Mutating an antibody against a DnaA N-terminal domain

A phenylalanine stands out from a helix of the target, where both chains of an antibody Fv meet its ring. The target is a DnaA N-terminal domain-containing protein from Clostridiaceae. All structures and binding effects described here are predicted by computation, not measured.

Target sequence: MNAQLKEMWEKTLNILKGELSEVSFNTWIKSAEPMAMDDKTVRFGVPNDFTREILESRYKDLIMNGIKLITSKKYNIEFYILSDDQAEEEVVKESIEINKRGSVIPNDE

Starting antibody: VH: EVQLVESGGGLVQPGGSLRLSCAASEFTSRPYIMSWVRQAPGKGLEWVSVIFLSGKTLYADSVKGRFTISRDNSKNTLYLQMNSLRAEDTGVYYCARIESISKEYWGQGTLVTVSS VL: DIQMTQSPSSLSASVGDRVTITCQASQDIIMVLNWYQQKPGKAPKLLIFDIDNLQTGVPSRFSASGSGTDFTFTISSLQPEDIATYYCHQFSSNSATFGQGTRLEIK

A model of the two together, with the target as the first chain:
């Protein structure tokens, strides 16, 4: 994971911690792992499809606004499932390799 | 700010069919988690069905196989096709839409009466 | 499916009283638990989302907590406008279920 991305996300988490209860923050926001970032988009890994649905519907705008406060730029937010089916461990490893090579992620679903 | 308006309710005989619609007052370009919830006269709320962002659907056991939830994103409209209606399906049917952490919208409801 | 057992079914209290309503899930996998207020002839209104987060515009006298299978909703000082029926609602990957409701009245 890019050290710059990790630092940005830690600063964003500190802002979001003030916007939510500890239970909601730990359940939803902390379940999202920053995987990649380009000039338009920040991509997060999430543990399952239900978490992705809730993050997309409830929390996406909150995360986007938090990142905007830290970076002064509005990014698109994308969520990808990390712990679904046989490819979960390989997706995590491949995401690490993609971060080393840039922001290409196989097949956005 | 968004208003959801249900329509298509009415009186129908047992075994009949109805199609409910839920139209949003404001166009939105993204999908939302949307659901149908019903309430029999003098009774509590009963969840009926949900459609997820992905298009995946779930149904209450009491309606599974008889009801079908769907949506048309180009018309900003949610549907509930109700077949093989029974007296216990009588009630006010609400649609609901989850948009963000601070926003959840509900319609006013449409009455479905299943009676001979 | 997950069953939501809400207690009590009805409750009578005085203005200023602390009111507590509980909701118990049949399984320990609740991901989303919300609390709704419904007045006669009206659609439900979301008060508390995702266990304990107060919806925007909802008075601070409303609160909730819980984990696992046991969830609690509290009105710290009952007001006349709080007369309503209250519902818990769980939402998971495989089901969505309301509690049977708690009708709240003023003595």
């Amino acid at each position: 994971m890019n050290a710059q991305l990790k630092e940005m996300w830690e600063k964003t988490l500190n802002i979001l911690k003030g916007e939510l209860s500890e239970v909601s923050f730990n359940t939803w926001i902390k379940s999202a792992e920053p995987m990649a970032m380009d000039d338009k988009t920040v991509r997060f890994g999430v543990p399952n499809d239900f978490t992705r649905e809730i993050l997309e519907s409830r929390y996406k705008d909150l995360i986007m606004n938090g990142i905007k406060l830290i970076t002064s730029k509005k990014y698109n937010i994308e969520f990808y499932i990390l712990s679904d089916d046989q490819a979960e461990e390989e997706v995590v490893k491949e995401s690490i390799e993609i971060n080393k090579r840039g922001s290409v992620i196989p097949n956005d679903e | 700010e968004v208003q959801l308006v249900e329509s298509g309710g009415g009186l129908v005989q047992p075994g009949g069919s109805l199609r409910l619609s839920c139209a949003a007052s404001e166009f939105t370009s993204r999908p939302y988690i949307m659901s149908w919830v019903r309430q029999a006269p003098g009774k509590g709320l009963e969840w009926v069905s949900v459609i997820f962002l992905s298009g995946k659907t779930l149904y209450a056991d009491s309606v599974k196989g008889r009801f079908t939830i769907s949506r048309d994103n180009s018309k900003n409209t949610l549907y509930l096709q109700m077949n093989s209606l029974r007296a216990e399906d009588t009630g006010v049917y609400y649609c609901a839409r989850i948009e963000s952490i601070s926003k959840e919208y509900w319609g006013q409801g449409t009455l479905v009466t299943v009676s001979s | 499916d997950i069953q939501m057992t809400q207690s009590p079914s009805s409750l009578s209290a005085s203005v200023g009283d602390r009111v507590t309503i509980t909701c118990q899930a049949s399984q320990d996998i609740i991901m989303v638990l919300n609390w709704y207020q419904q007045k006669p002839g009206k659609a439900p209104k979301l008060l508390i989302f995702d266990i304990d987060n107060l919806q925007t515009g909802v008075p601070s006298r409303f609160s909730a907590s819980g984990s696992g299978t046991d969830f609690t909703f509290t009105i710290s000082s009952l007001q006349p406008e709080d007369i309503a029926t209250y519902y818990c609602h769980q939402f998971s990957s495989n089901s969505a279920t309301f509690g049977q409701g708690t009708r709240l009245e003023i003595k």

Numbering runs sequentially along each chain. Heavy-chain residues carry H:, light-chain residues carry L:, and target residues have no prefix.

That phenylalanine, Phe50, forms a hydrophobic patch with Trp28 and Ile54. At the start, the heavy chain also follows the helical surface through Glu53, Ser57 and Arg58, while CDR-L2 hydrogen-bonds to Ser21, Ser24 and Tyr59.

Q: What does L:N53E, an amide-to-acid mutation in CDR-L2, do?

A: It scores level with the starting design, which remains the running best. The glutamate keeps the asparagine's hydrogen bonds to Ser24 and the Ser21 backbone, adds another to Ser21, and rests against Leu20 and both serines. The extra contacts bring no clear predicted gain.

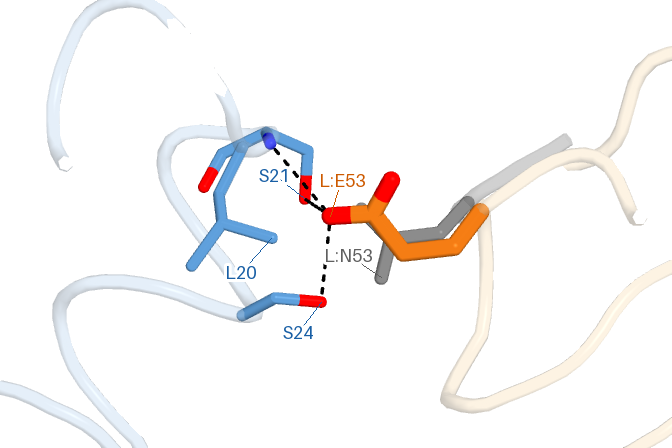
L:N53E beside Leu20, Ser21 and Ser24, with the old side chain gray, the new one orange and target residues blue. These views use one predicted model apiece and draw its polar contacts as dashes; only those that persist from model to model count as bonds in the text.

Q: How does H:F52Y, which adds a hydroxyl to a CDR-H2 ring, fare?

A: It underperforms in silico and is dropped. The phenylalanine lies against Phe50 and Glu53, whereas the tyrosine keeps only Glu53, and H:Ile33 loses touch with Glu53. A polar ring tip may fit poorly beside the hydrophobic patch.

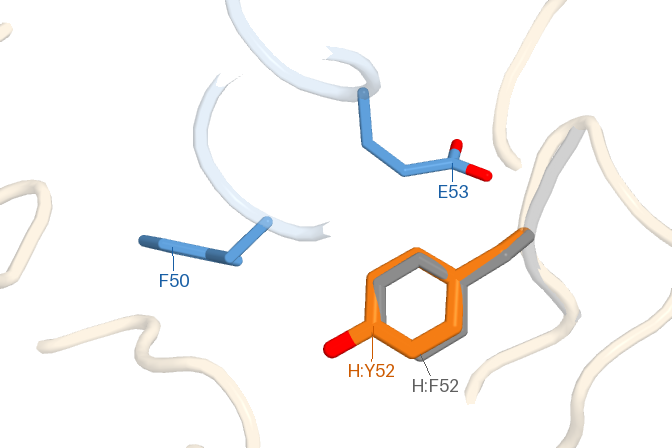
H:F52Y with the target's Phe50 and Glu53.

Q: What follows from L:I30E in CDR-L1?

A: The predicted effect is positive, and this becomes the running best. The isoleucine has no steady target contact, but the glutamate leans on Phe50, presumably through its methylene groups. Elsewhere L:Met31 reaches Thr27, L:Phe49 meets Arg58, and L:Asp50 forms a salt bridge with Arg58, so some of the benefit may be indirect.

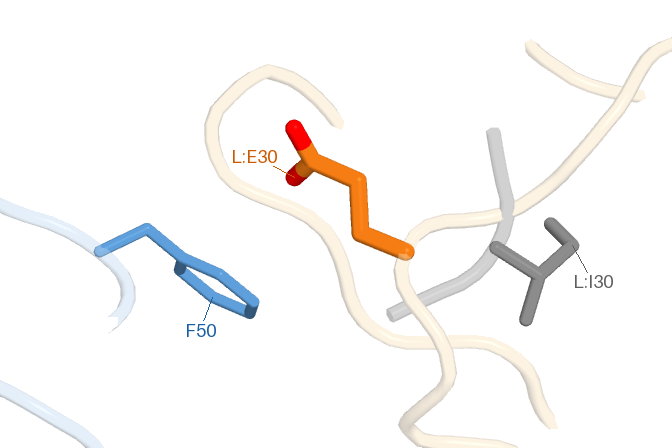
L:I30E next to the target's Phe50.

Q: Suppose L:N53E/L:F91L changes CDR-L2 and CDR-L3 together?

A: The pair outperforms the running best in silico, and both mutations are carried forward. L:Glu53 preserves the hydrogen bonds to Ser21 and Ser24 and adds packing against Leu20 and Ser24. The smaller L:Leu91 holds Phe50 but gives up Ile54. L:N53E is neutral alone in the starting design, which hints at a role for the leucine or the combination, but the background differs and the credit stays shared.

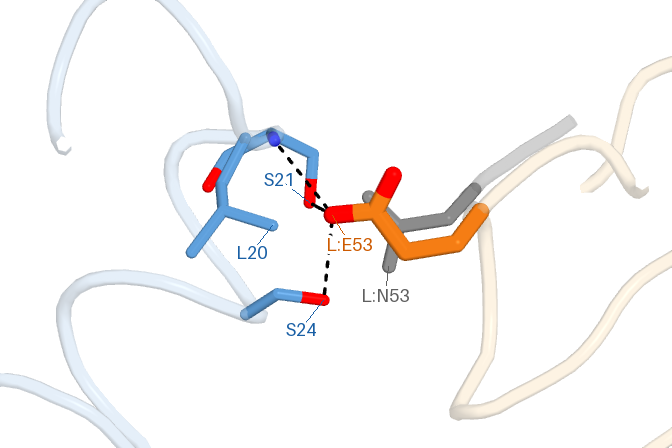
L:N53E among the target's Leu20, Ser21 and Ser24.

Q: What about H:F52M/L:D50S, in the second CDR of each chain?

A: It scores far below the running best. The methionine still touches Phe50 and Glu53, though H:Ile33 loses Glu53. The serine retains the hydrogen bond to Tyr59 but, being uncharged, cannot replace the aspartate's salt bridge to Arg58. The missing charge, the missing aromatic ring or both could be responsible.

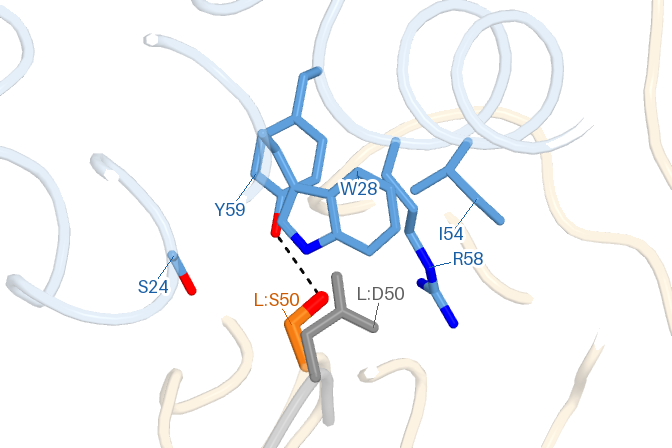
L:D50S with the target's Ser24, Trp28, Ile54, Arg58 and Tyr59.

Q: Where does H:S100K/L:M31V, in CDR-H3 and CDR-L1, leave the design?

A: The predicted effect is strongly negative. The lysine keeps the main-chain hydrogen bond with Ser57 and adds a salt bridge to Asp61. The valine keeps the methionine's contact with Thr27 and adds Trp28. These gains do not explain the decline, and neither mutation can be blamed individually.

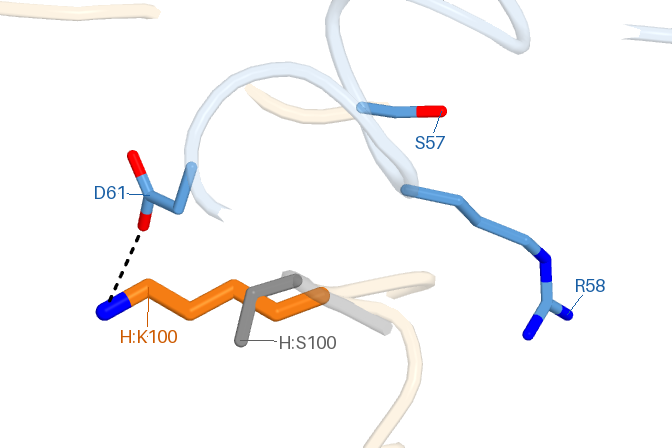
H:S100K near the target's Ser57, Arg58 and Asp61.

Q: L:E30W/L:D52Q replaces acids in CDR-L1 and CDR-L2. With what result?

A: It underperforms by a wide margin in silico. The tryptophan spreads beyond Phe50 onto Thr27 and Trp28, and neighboring residues gain contacts too. The glutamine still touches Ser21 but loses the aspartate's hydrogen bond to it, along with the contact to Val23. That loss, the tryptophan's bulk or the reduced negative charge may outweigh the broader packing.

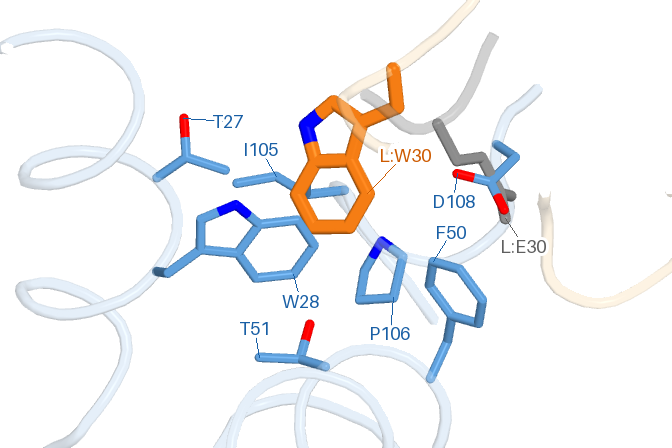
L:E30W, with the old binder laid onto the new pose, among target residues including Thr27, Trp28 and Phe50.

Q: How does the design respond to H:M34S in CDR-H1?

A: It scores above the running best and takes its place. Neither methionine nor serine touches the target steadily, and the contact gained lies elsewhere, between H:Ile98 and Ser57. A smaller side chain may let the heavy-chain loops settle differently, though the contacts alone cannot establish that.

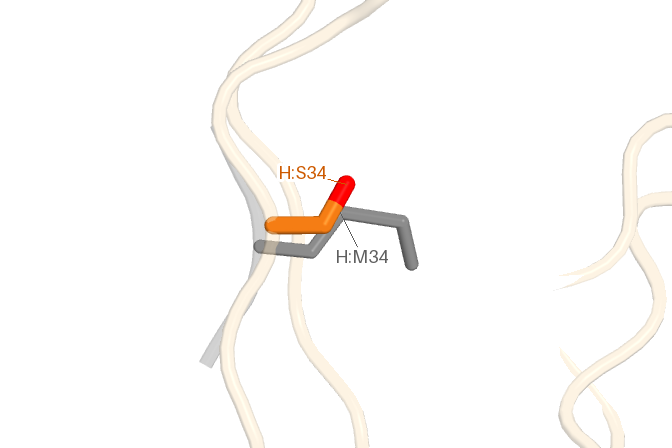
H:M34S, with no target residue close enough to be drawn.

Q: What comes of H:I98L/H:I101L, which moves the side-chain branch points in CDR-H3?

A: The predicted effect is neutral, so the isoleucines stay. H:Leu98 covers the same Ser57 and Arg58. H:Leu101 retains Tyr59 and the main-chain bond with Arg58, and engages that arginine further. Meanwhile Arg58 trades its salt bridge with H:Glu104 for one with L:Asp50, so gains and losses may cancel.

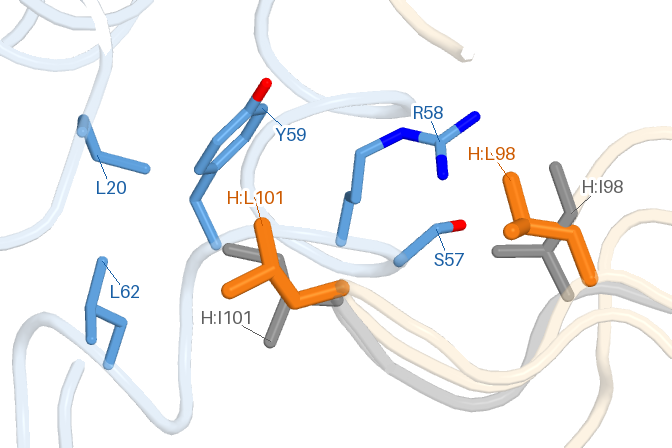
H:I98L/H:I101L with the target's Leu20, Ser57, Arg58, Tyr59 and Leu62.

Q: And L:S92V in CDR-L3?

A: This scores far below the running best. Serine and valine both merely graze Phe50, so the contacts offer no explanation. One possibility is that a branched, nonpolar side chain disturbs the loop that presents L:Leu91 and L:Ser93 to that ring.

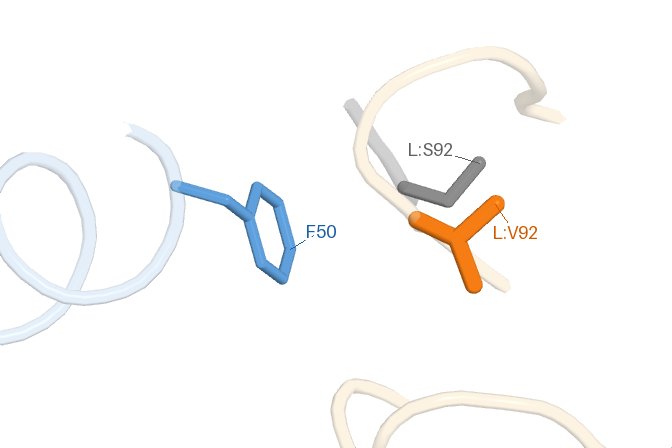
L:S92V near the target's Phe50.

Q: What happens when L:E53Q removes a charge from CDR-L2?

A: It performs about equally in silico, and the glutamate is retained. The glutamine keeps the Leu20 contact and the hydrogen bonds to Ser21, while letting go of Ser24. Neither the charge nor the bond to Ser24 appears essential at this position.

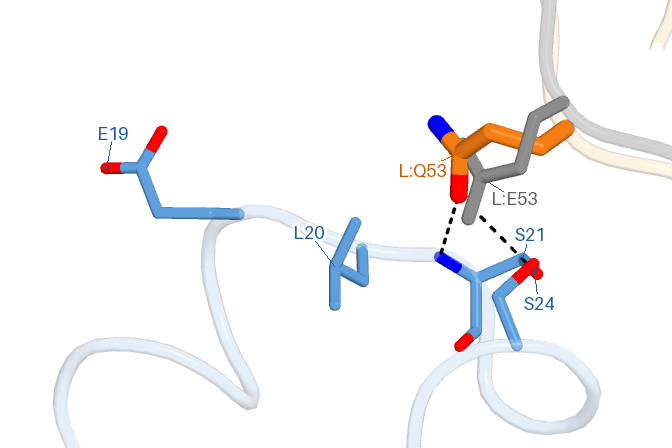
L:E53Q with the target's Glu19, Leu20, Ser21 and Ser24.

Q: H:I98W puts an indole ring into CDR-H3. How does it compare?

A: The predicted effect is negative. The isoleucine lies against both Ser57 and Arg58, but the tryptophan keeps only Arg58, and a salt bridge gained between L:Asp50 and Arg58 does not compensate. Since leucine is tolerated in the earlier pair, this spot seems to suit a medium-sized aliphatic side chain.

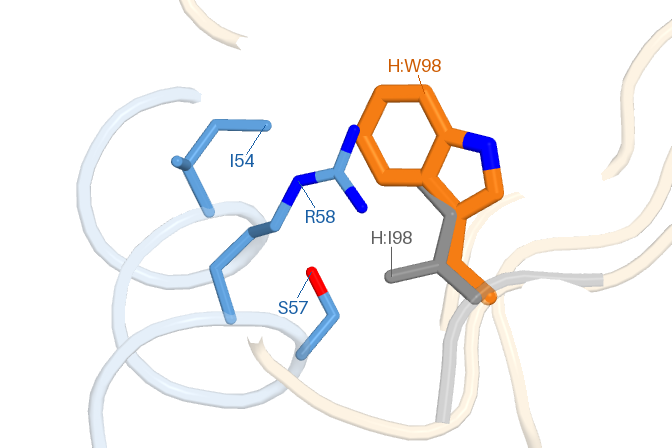
H:I98W beside the target's Ile54, Ser57 and Arg58.

Q: What does the framework mutation L:F49L do?

A: It underperforms the running best in silico. Both side chains touch Arg58, but with leucine, L:Glu53 loses its packing against Ser24, while L:Asp50 gains a hydrogen bond to Trp28. An aromatic face may be a better partner for the arginine's flat, charged end.

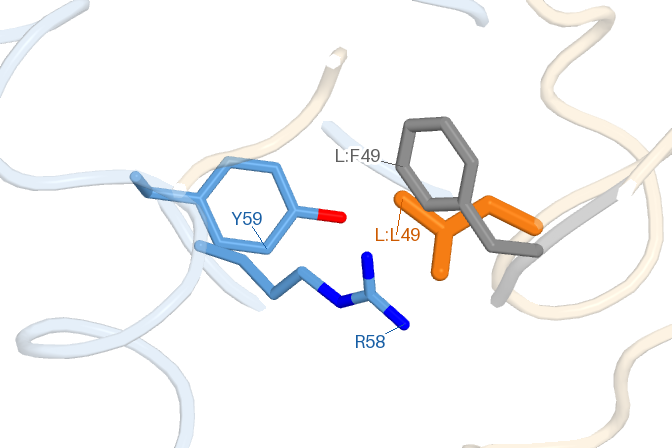
L:F49L with the target's Arg58 and Tyr59.

Q: What is the effect of one more carbon in CDR-L1, through L:V32I?

A: The variant scores below the running best. Isoleucine touches Trp28, Phe50 and Ile54 just as valine does. Further off, Arg58 gains contact with H:Ile101 and switches its salt bridge from H:Glu104 to L:Asp50. That switch also occurs in the neutral leucine trial, so crowding at the hydrophobic patch is perhaps the likelier cause.

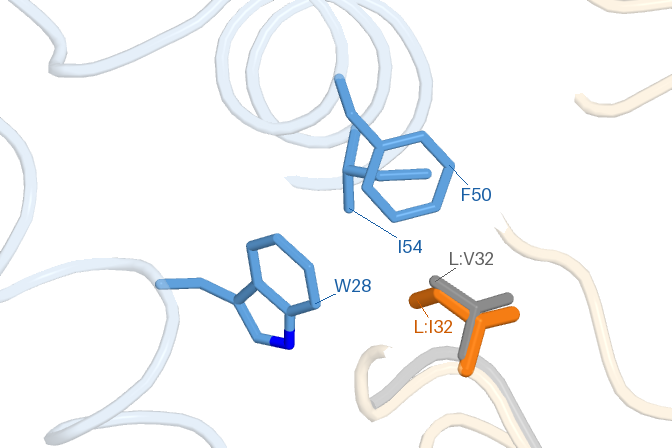
L:V32I against the target's Trp28, Phe50 and Ile54.

Q: How does H:F52Y/L:E53D, in CDR-H2 and CDR-L2, turn out?

A: Its predicted effect is negative. The shorter aspartate keeps the hydrogen bonds to Ser21 and Ser24 but no longer nestles against Leu20 or Ser24. The tyrosine is suspect because it also underperforms alone. Here, though, it retains both Phe50 and Glu53, so losing Phe50 cannot be the common explanation, and either mutation may contribute.

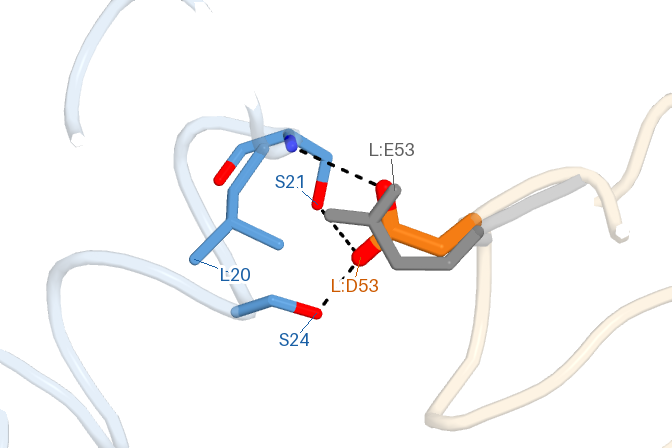
L:E53D, with the old binder laid onto the new pose, beside the target's Leu20, Ser21 and Ser24.

Q: What of H:R30K, an exchange of basic residues in CDR-H1?

A: It scores on a par with the running best, and the arginine stays. Although H:Arg30 forms a salt bridge with Asp61 in the starting design, it has no steady target contact by now, and neither does the lysine. That probably accounts for the indifference.

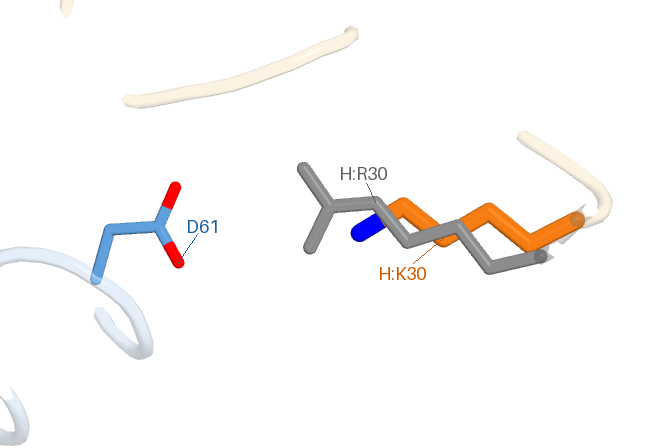
H:R30K with the target's Asp61.

The overall best design carries H:M34S/L:I30E/L:N53E/L:F91L. It far outperforms the start in silico, and its interface is predicted with confidence.

Final antibody: VH: EVQLVESGGGLVQPGGSLRLSCAASEFTSRPYISSWVRQAPGKGLEWVSVIFLSGKTLYADSVKGRFTISRDNSKNTLYLQMNSLRAEDTGVYYCARIESISKEYWGQGTLVTVSS VL: DIQMTQSPSSLSASVGDRVTITCQASQDIEMVLNWYQQKPGKAPKLLIFDIDELQTGVPSRFSASGSGTDFTFTISSLQPEDIATYYCHQLSSNSATFGQGTRLEIK

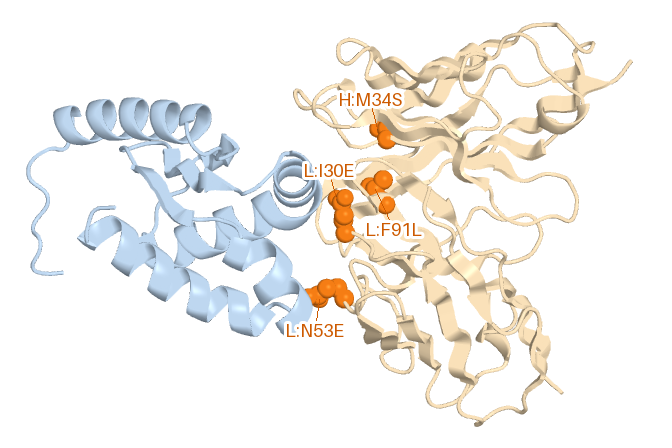
The whole final complex, with the target pale blue, the binder pale orange and side chains that differ from the start as orange spheres.

What, then, does this target want? Around Phe50, the predictions favor a plain aromatic ring at H:Phe52, with L:Glu30, L:Leu91 and L:Ser93 alongside and a compact L:Val32 that also reaches Trp28 and Ile54. The target's Glu53 is held by hydrogen bonds from H:Leu53 and H:Ser54. Along Ser57 to Tyr59, the favored arrangement has medium aliphatic side chains at H:Ile98 and H:Ile101, main-chain bonds from CDR-H3, an aromatic L:Phe49, and the acids H:Glu104 and L:Asp50. Near Ser21, it has hydrogen bonds from L:Asp52 and L:Glu53, where glutamine serves about as well as the glutamate. Away from the contact surface, the small H:Ser34 is preferred to methionine.

The predictions argue against tyrosine in place of H:Phe52, leucine in place of L:Phe49, and added bulk at H:Ile98, L:Val32 and especially L:Ser92. They also strongly disfavor H:F52M/L:D50S, H:S100K/L:M31V and L:E30W/L:D52Q as pairs. On this surface, a side chain's fit appears to matter more to predicted binding than how much of the target it touches.